Substitutions in a minibinder against an Aquisalimonas protein

The target is a TIGR02444 family protein from Aquisalimonas.

Target sequence: MPAIVDSESAWQGMVELYALPGMTEVCLRLQDRYGVSVSTLLTLVWSARAGHGPLTVAAAAAVAPDAERLERDVLRPYRHARNGLRGLARQDEAAADLRRDLLTRELALERFVQQRVVHLLRPDDARDAPGDAGRDCRATVARYLAAIPVQDSPELRADLRQFFLALGDTAPDRAVSEVVGGESVP

Starting binder: MMSFEEMMDIIMDLVDEGVDPDDVVEALQKMLREARKEGNKKLEKEVQILLQMIKLLSQDRDDDDD

Predicted complex (target, then binder):
């Protein structure tokens, strides 16, 4: 019996998506240019691709602010602190040990944040009925992007095209038009 | 025998020096396949953790690498 949204499967799925060729670079651009939470976006994409159905508009509105707050208030400051040890770690073994420990605990923080997204996805009313996984994925991305302060631009469309290419979408230009324009073009 | 901590140091150094994270991921995926072929479950788990760490390390490089 498959679990509807299992925390460990979601984590592994997100890591596997991030490891797809080209995905790291495009996800970093989405993060830096548009404020996308990579962890959140890939968890949502995994859920749709796993056949759980597309995220509802209401669920996206709940997920996006929670993920942004934790990224802003917890993860980013933690990462900056770990980075602050980079130079010292090259010449001090105790600092190198500490930096490794910080990276290990950063994984635990990332899992905590991702588990909150999974918790918000788990109720049946957080997702619409599953259909075609590719269309469900596009709908999920559209609803997530609508829940964050991002504006349509040629740069966004180019970055999203690369994102859908990395996912193996069969019609990336159409995916971008559906996600940003809210339209289906025949 | 290379310890987990030594492998962590190597991937941290590679990312710090600006190696493309996709290249590091590709190398780790190769190691994962080899560990699975040999039935080396300890190495398999360790490499899976390193793959997760590359995601975290990649997010760092945007702030202060210049």
């Amino acid at each position: 019996m498959p679990a509807i949204v299992d925390s460990e499967s979601a984590w592994q799925g997100m890591v596997e998506l991030y490891a797809l060729p080209g995905m790291t670079e495009v996800c970093l651009r989405l993060q830096d240019r548009y404020g996308v939470s990579v962890s959140t976006l890939l968890t949502l994409v995994w859920s749709a691709r796993a056949g759980h159905g597309p995220l509802t508009v209401a669920a996206a509105a709940a997920v996006a602010p929670d993920a942004e707050r934790l990224e802003r208030d917890v993860l980013r400051p933690y990462r900056h602190a770990r980075n602050g040890l980079r130079g010292l770690a090259r010449q001090d073994e105790a600092a190198a040990d500490l930096r490794r420990d910080l990276l290990t605990r950063e994984l635990a923080l990332e899992r905590f944040v991702q588990q909150r997204v999974v918790h918000l996805l788990r109720p049946d009313d957080a997702r619409d009925a599953p259909g075609d996984a590719g269309r469900d994925c596009r709908a999920t991305v559209a609803r997530y992007l609508a829940a964050i302060p991002v504006q349509d631009s040629p740069e966004l469309r180019a970055d999203l095209r690369q994102f859908f290419l990395a996912l193996g979408d069969t019609a990336p230009d159409r995916a971008v038009s559906e996600v940003v324009g809210g339209e289906s073009v025949p | 025998m290379m310890s987990f901590e030594e492998m962590m140091d190597i991937i941290m150094d590679l990312v710090d020096e600006g190696v493309d994270p996709d290249d590091v991921v590709e190398a780790l995926q190769k190691m994962l396949r080899e560990a699975r072929k040999e039935g080396n479950k300890k190495l398999e788990k360790e490499v899976q953790i390193l793959l997760q760490m590359i995601k975290l390390l990649s997010q760092d490089r945007d702030d202060d690498d210049d």

Every structure and outcome here is a prediction, with no measured affinity behind it.

What does D60A, in the binder's third helix, do to the starting design?

Prediction: The candidate scores far above the start and becomes the incumbent, the design that subsequent substitutions build on. The aspartate lies against target R79 and N83; alanine keeps the R79 contact and hydrogen-bonds to N83 through its backbone. Elsewhere, binder D20 and D22 lose their like-charge pairings with target E25. The aspartate forms no salt bridge, so removing it may spare the cost of partly burying a charge.

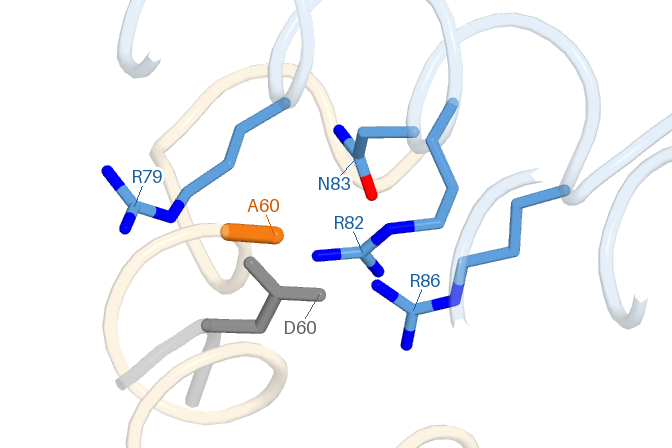
D60A beside target R79, R82, N83 and R86, with the old side chain gray, the new one orange and target residues blue. In every panel, a dashed line is a polar contact in that particular model; the text follows the consensus of the predictions, so the two can differ.

How do Q52V, K55G and L56M fare together in the third helix?

Prediction: This candidate scores above the incumbent and replaces it. Valine keeps glutamine's contact with target Y18 but gives up M14 and L107. Glycine sheds lysine's contacts with target Y18 and V38 while preserving a backbone hydrogen bond to Q31. Methionine, like leucine, nestles among target L103, E106, L107 and E110. Its flexibility may suit that patch, although no substitution can be credited separately.

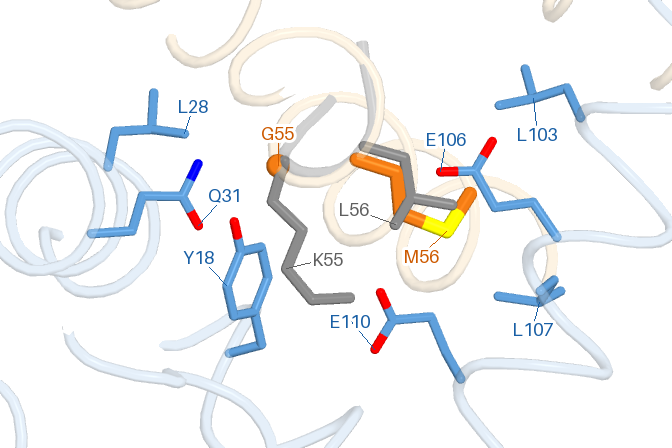
L56M and K55G with target Y18, Q31, L103, E106, L107 and E110.

What follows from Q48K, earlier in the same helix?

Prediction: It scores about level with the incumbent, which stays. Glutamine touches target V15, and lysine additionally reaches A19 and forms a salt bridge with E16. The new attraction may only repay the cost of taking both charges partly out of water.

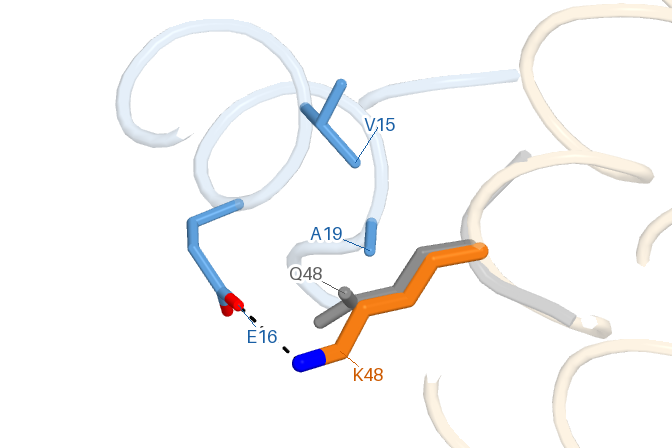
Q48K beside target V15, E16 and A19.

What happens when M8Q in the first helix joins V52I, Q59K and D63E in the third?

Prediction: The combination scores above the incumbent, and all four substitutions carry forward. Binder Q8 retains methionine's contacts with target R100 and L103, adding hydrogen bonds to T104 and the R100 backbone. Isoleucine extends valine's reach from target Y18 to V15. Binder K59 exchanges a hydrogen bond to target R79 for a salt bridge with E71, though it sits near R79's like charge. Where binder D63 only grazes the target, the longer glutamate forms salt bridges with target R76 and R79. Any of these gains could contribute.

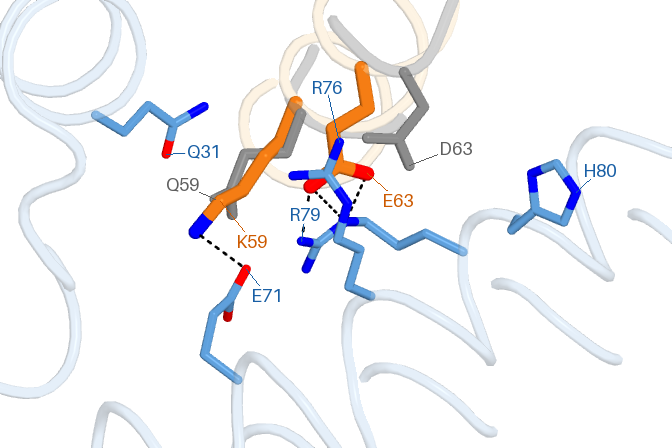
Q59K and D63E with target Q31, E71, R76 and R79.

Where does M12A in the first helix, with L51K and S58A in the third, leave the design?

Prediction: It scores far below the incumbent and is dropped. In the incumbent, M12 rests against target R99, R100 and L103, L51 covers target Y18, A19 and T24, and S58 makes only glancing contact. The candidate cannot be placed reliably, so its contacts are unknown. Shrinking one hydrophobic side chain and charging another plausibly undermines both patches.

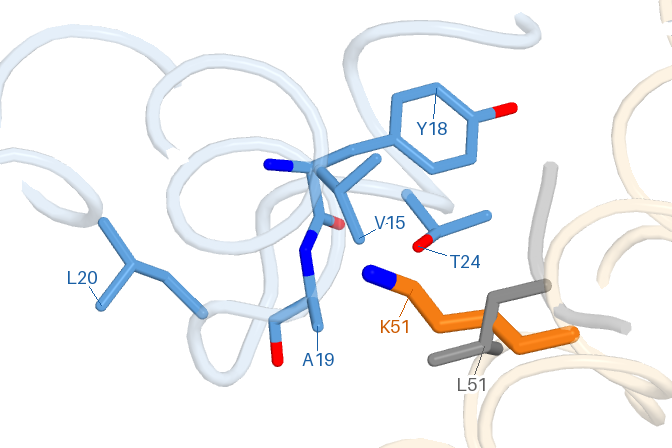
L51K laid onto the earlier design's pose, near target Y18, A19 and T24.

How does the third helix take S58L, K59F and A60L?

Prediction: The result scores far below the incumbent and is set aside. The binder shifts, moving position 58 from the fringe of target L28 and Q31 to L103, and position 60 from target R79 to Q31. Phenylalanine merely brushes target L28, losing lysine's salt bridge, and binder M56 loses its contacts with target R82 and L103. Hydrophobic bulk seems poorly suited to this largely polar stretch.

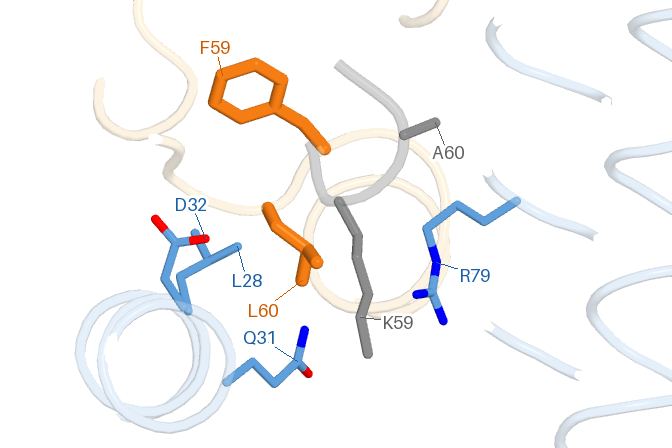
A60L and K59F near target L28, Q31, D32 and R79, with the old binder laid onto the new pose.

What is the effect of D22N in the second helix?

Prediction: The candidate roughly ties with the incumbent and is not adopted. Aspartate lies against target E25, whereas asparagine only skims E25 and L28. Neutralizing an acid beside another acid can relieve repulsion, but this pairing apparently matters little.

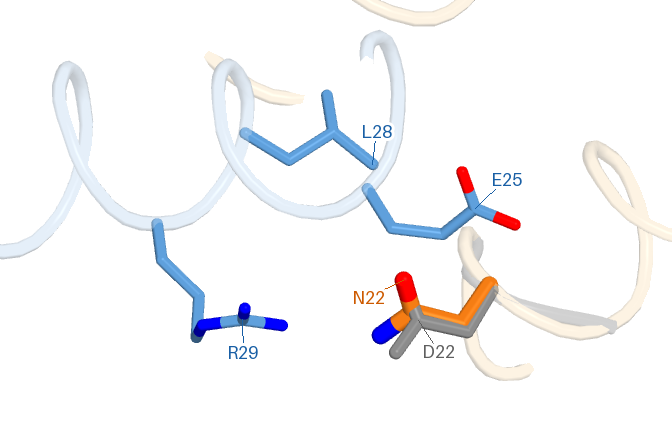
D22N near target E25, L28 and R29.

What comes of M12E in the first helix with G55L and M56E in the third?

Prediction: Together they score far below the incumbent, and none is kept. Binder E12 forms a salt bridge with target R99 but loses methionine's contact with R100. Leucine adds contacts with target Y18, L28 and V38 that glycine lacks. Binder E56 pairs with target R79, yet leaves L103 and L107 and sits beside the acidic E106 and E110. Lost hydrophobic contact and charge repulsion probably outweigh the new salt bridges.

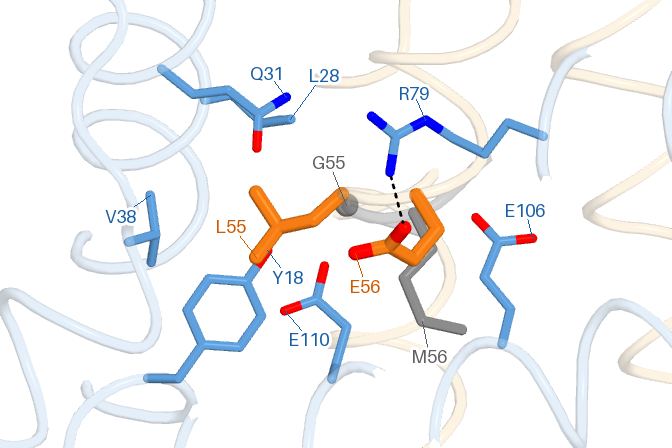
M56E and G55L with target Y18, L28, V38, R79, E106 and E110.

Does V19E, in the loop after the first helix, change anything?

Prediction: It scores about the same, so the incumbent stands. Neither valine nor glutamate makes lasting contact with the target, which likely explains why the charge is tolerated.

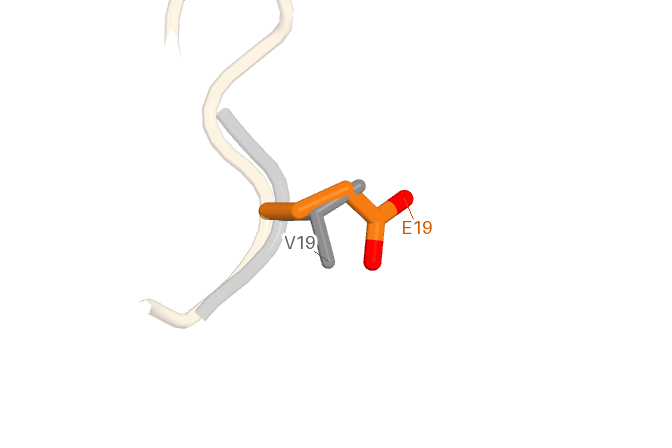
V19E, with no target residue close enough to draw.

How does E17D in the first helix combine with I54R, M56G and D62Y in the third?

Prediction: This candidate scores far below the incumbent and is discarded. Binder D17 gains a salt bridge with target R90, while arginine, like isoleucine, hardly reaches target L28. Position 62 leaves the like charge of target D32 and meets R76, as binder E63 loses its salt bridge there. Glycine keeps the backbone hydrogen bond to target R82 but forfeits methionine's contacts with L103, E106, L107 and E110. Vacating that patch is a likely cause, though it is not isolated.

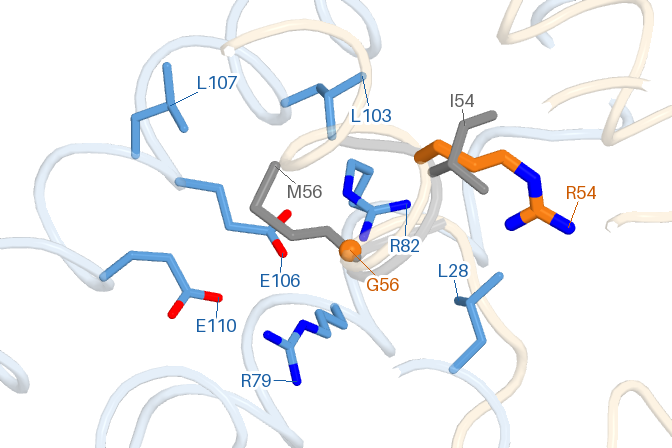
M56G and I54R with target L28, R82, L103, E106, L107 and E110.

What about D9E in the first helix, alongside I52V and I54K in the third?

Prediction: The incumbent stays, as the candidate scores far below it. Binder E9 preserves the salt bridge to target R100, and valine keeps target V15 and Y18 while adding L107. The binder shifts, and the formerly peripheral position 54 now contacts target Y18, L28, Q31 and V38, pairing with E110 near the positive R79. Binder E5 loses its contact with target R100, and binder Q8 its hydrogen bond there. Accommodating lysine may pull the binder out of a more favorable arrangement.

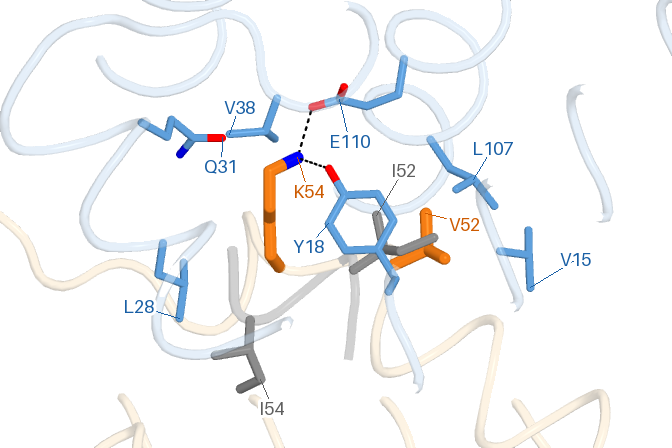
I52V and I54K with target V15, Y18, L28, Q31, L107 and E110.

How does M12Q in the first helix fare with L51I, M53L and D62Y in the third?

Prediction: The set scores far below the incumbent and is left behind. In the incumbent, M12 and M53 both touch target L103, L51 lies on the patch around target Y18, and D62 sits near target D32. No dependable placement emerges for the candidate, so contacts cannot identify the cause. Several modest changes in shape and polarity may add up.

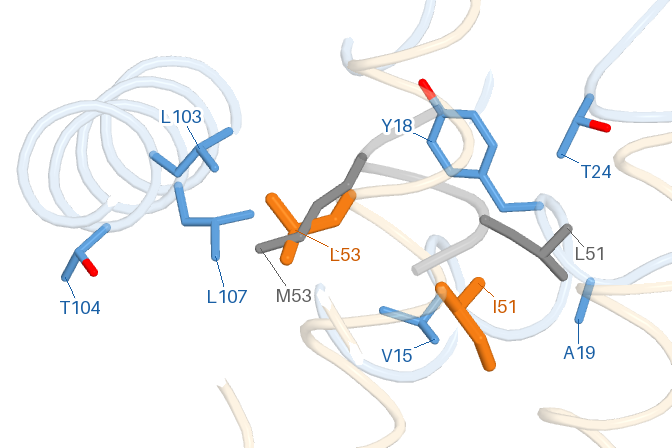
L51I and M53L with target Y18, A19, T24, L103 and L107.

What does D66N do at the binder's C-terminal tip?

Prediction: It scores on a par with the incumbent and is not retained. Neither residue engages the target steadily, so this charge appears dispensable.

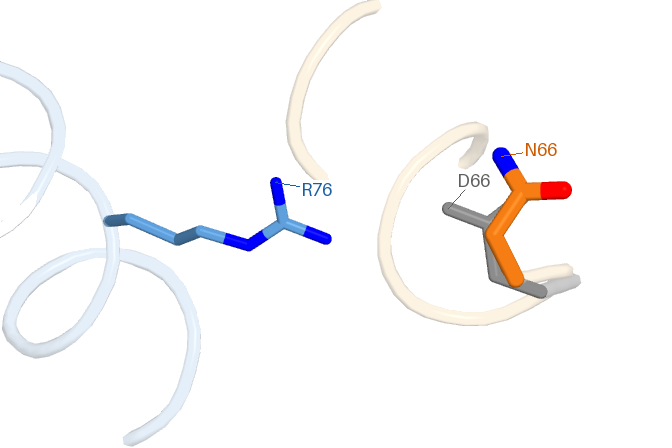
D66N with target R76.

How does L57M in the third helix compare?

Prediction: The two designs score about evenly, leaving the incumbent in place. Both side chains touch target L103, although binder Q8 loses its own contact with that residue. Either hydrophobic residue seems adequate here.

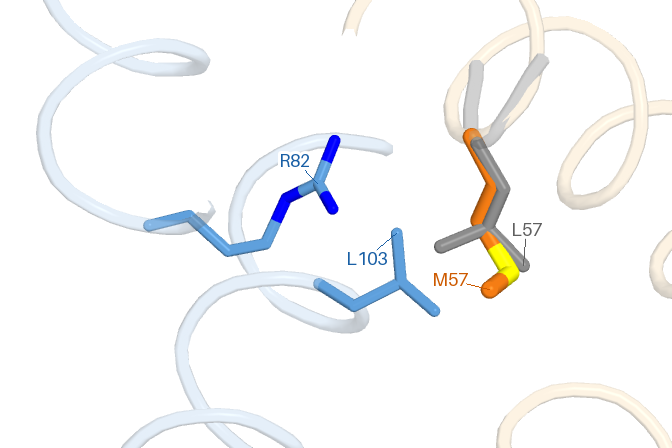
L57M beside target R82 and L103.

What results from E17S in the first helix?

Prediction: The candidate scores neither clearly above nor below the incumbent, which remains. Neither glutamate nor serine holds a target contact, and a new salt bridge between binder D22 and target R29 brings no evident benefit.

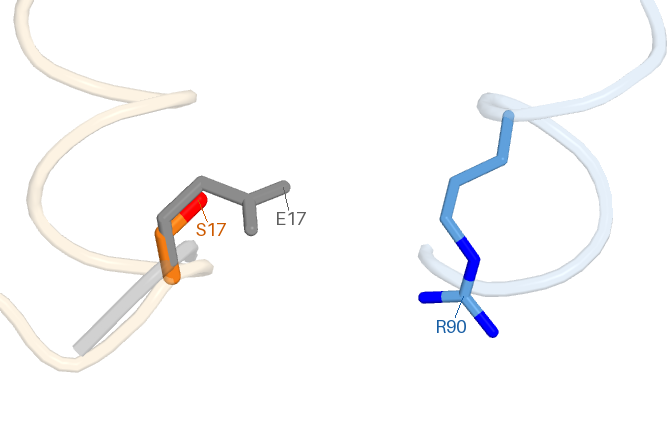
E17S with target R90.

The best design overall scores far above the start and differs from it by M8Q, Q52I, K55G, L56M, Q59K, D60A and D63E.

Final binder: MMSFEEMQDIIMDLVDEGVDPDDVVEALQKMLREARKEGNKKLEKEVQILLIMIGMLSKARDEDDD

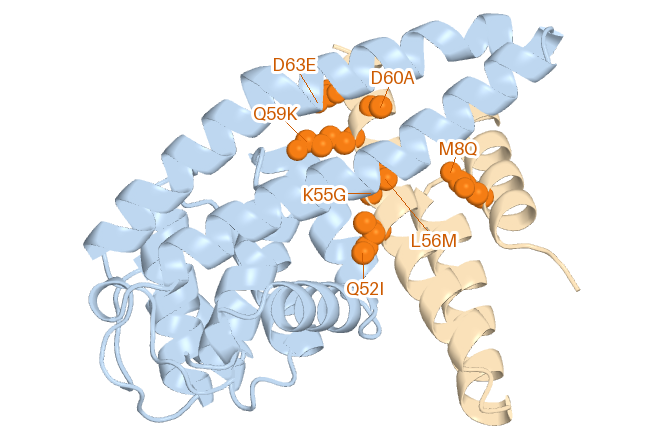
The final complex, with the target pale blue, the binder pale orange and side chains that differ from the start as orange spheres.

The predictions favor hydrophobic side chains on two target patches. Binder M12, I49, M53, M56 and L57 cover the surface around target L103 and L107, while binder L51 and I52 cover that around target Y18. They also favor alanine over aspartate at binder position 60, the only gain traced to a single substitution. Glycine at binder position 55 has support only as part of a group.

Around these patches, the favored design matches polar partners: binder Q8 with target T104, binder D9 and D16 with target R100 and R99 respectively, binder K59 with target E71, and binder E63 with target R76 and R79. The single substitutions at binder positions 17, 19, 22, 48, 57 and 66 make little difference, even when a salt bridge appears.

With the caution that each comes from combined substitutions, the predictions argue against small or polar replacements for binder M12 and M56, positive charge at positions 51 and 54, and hydrophobic bulk across positions 58 to 60.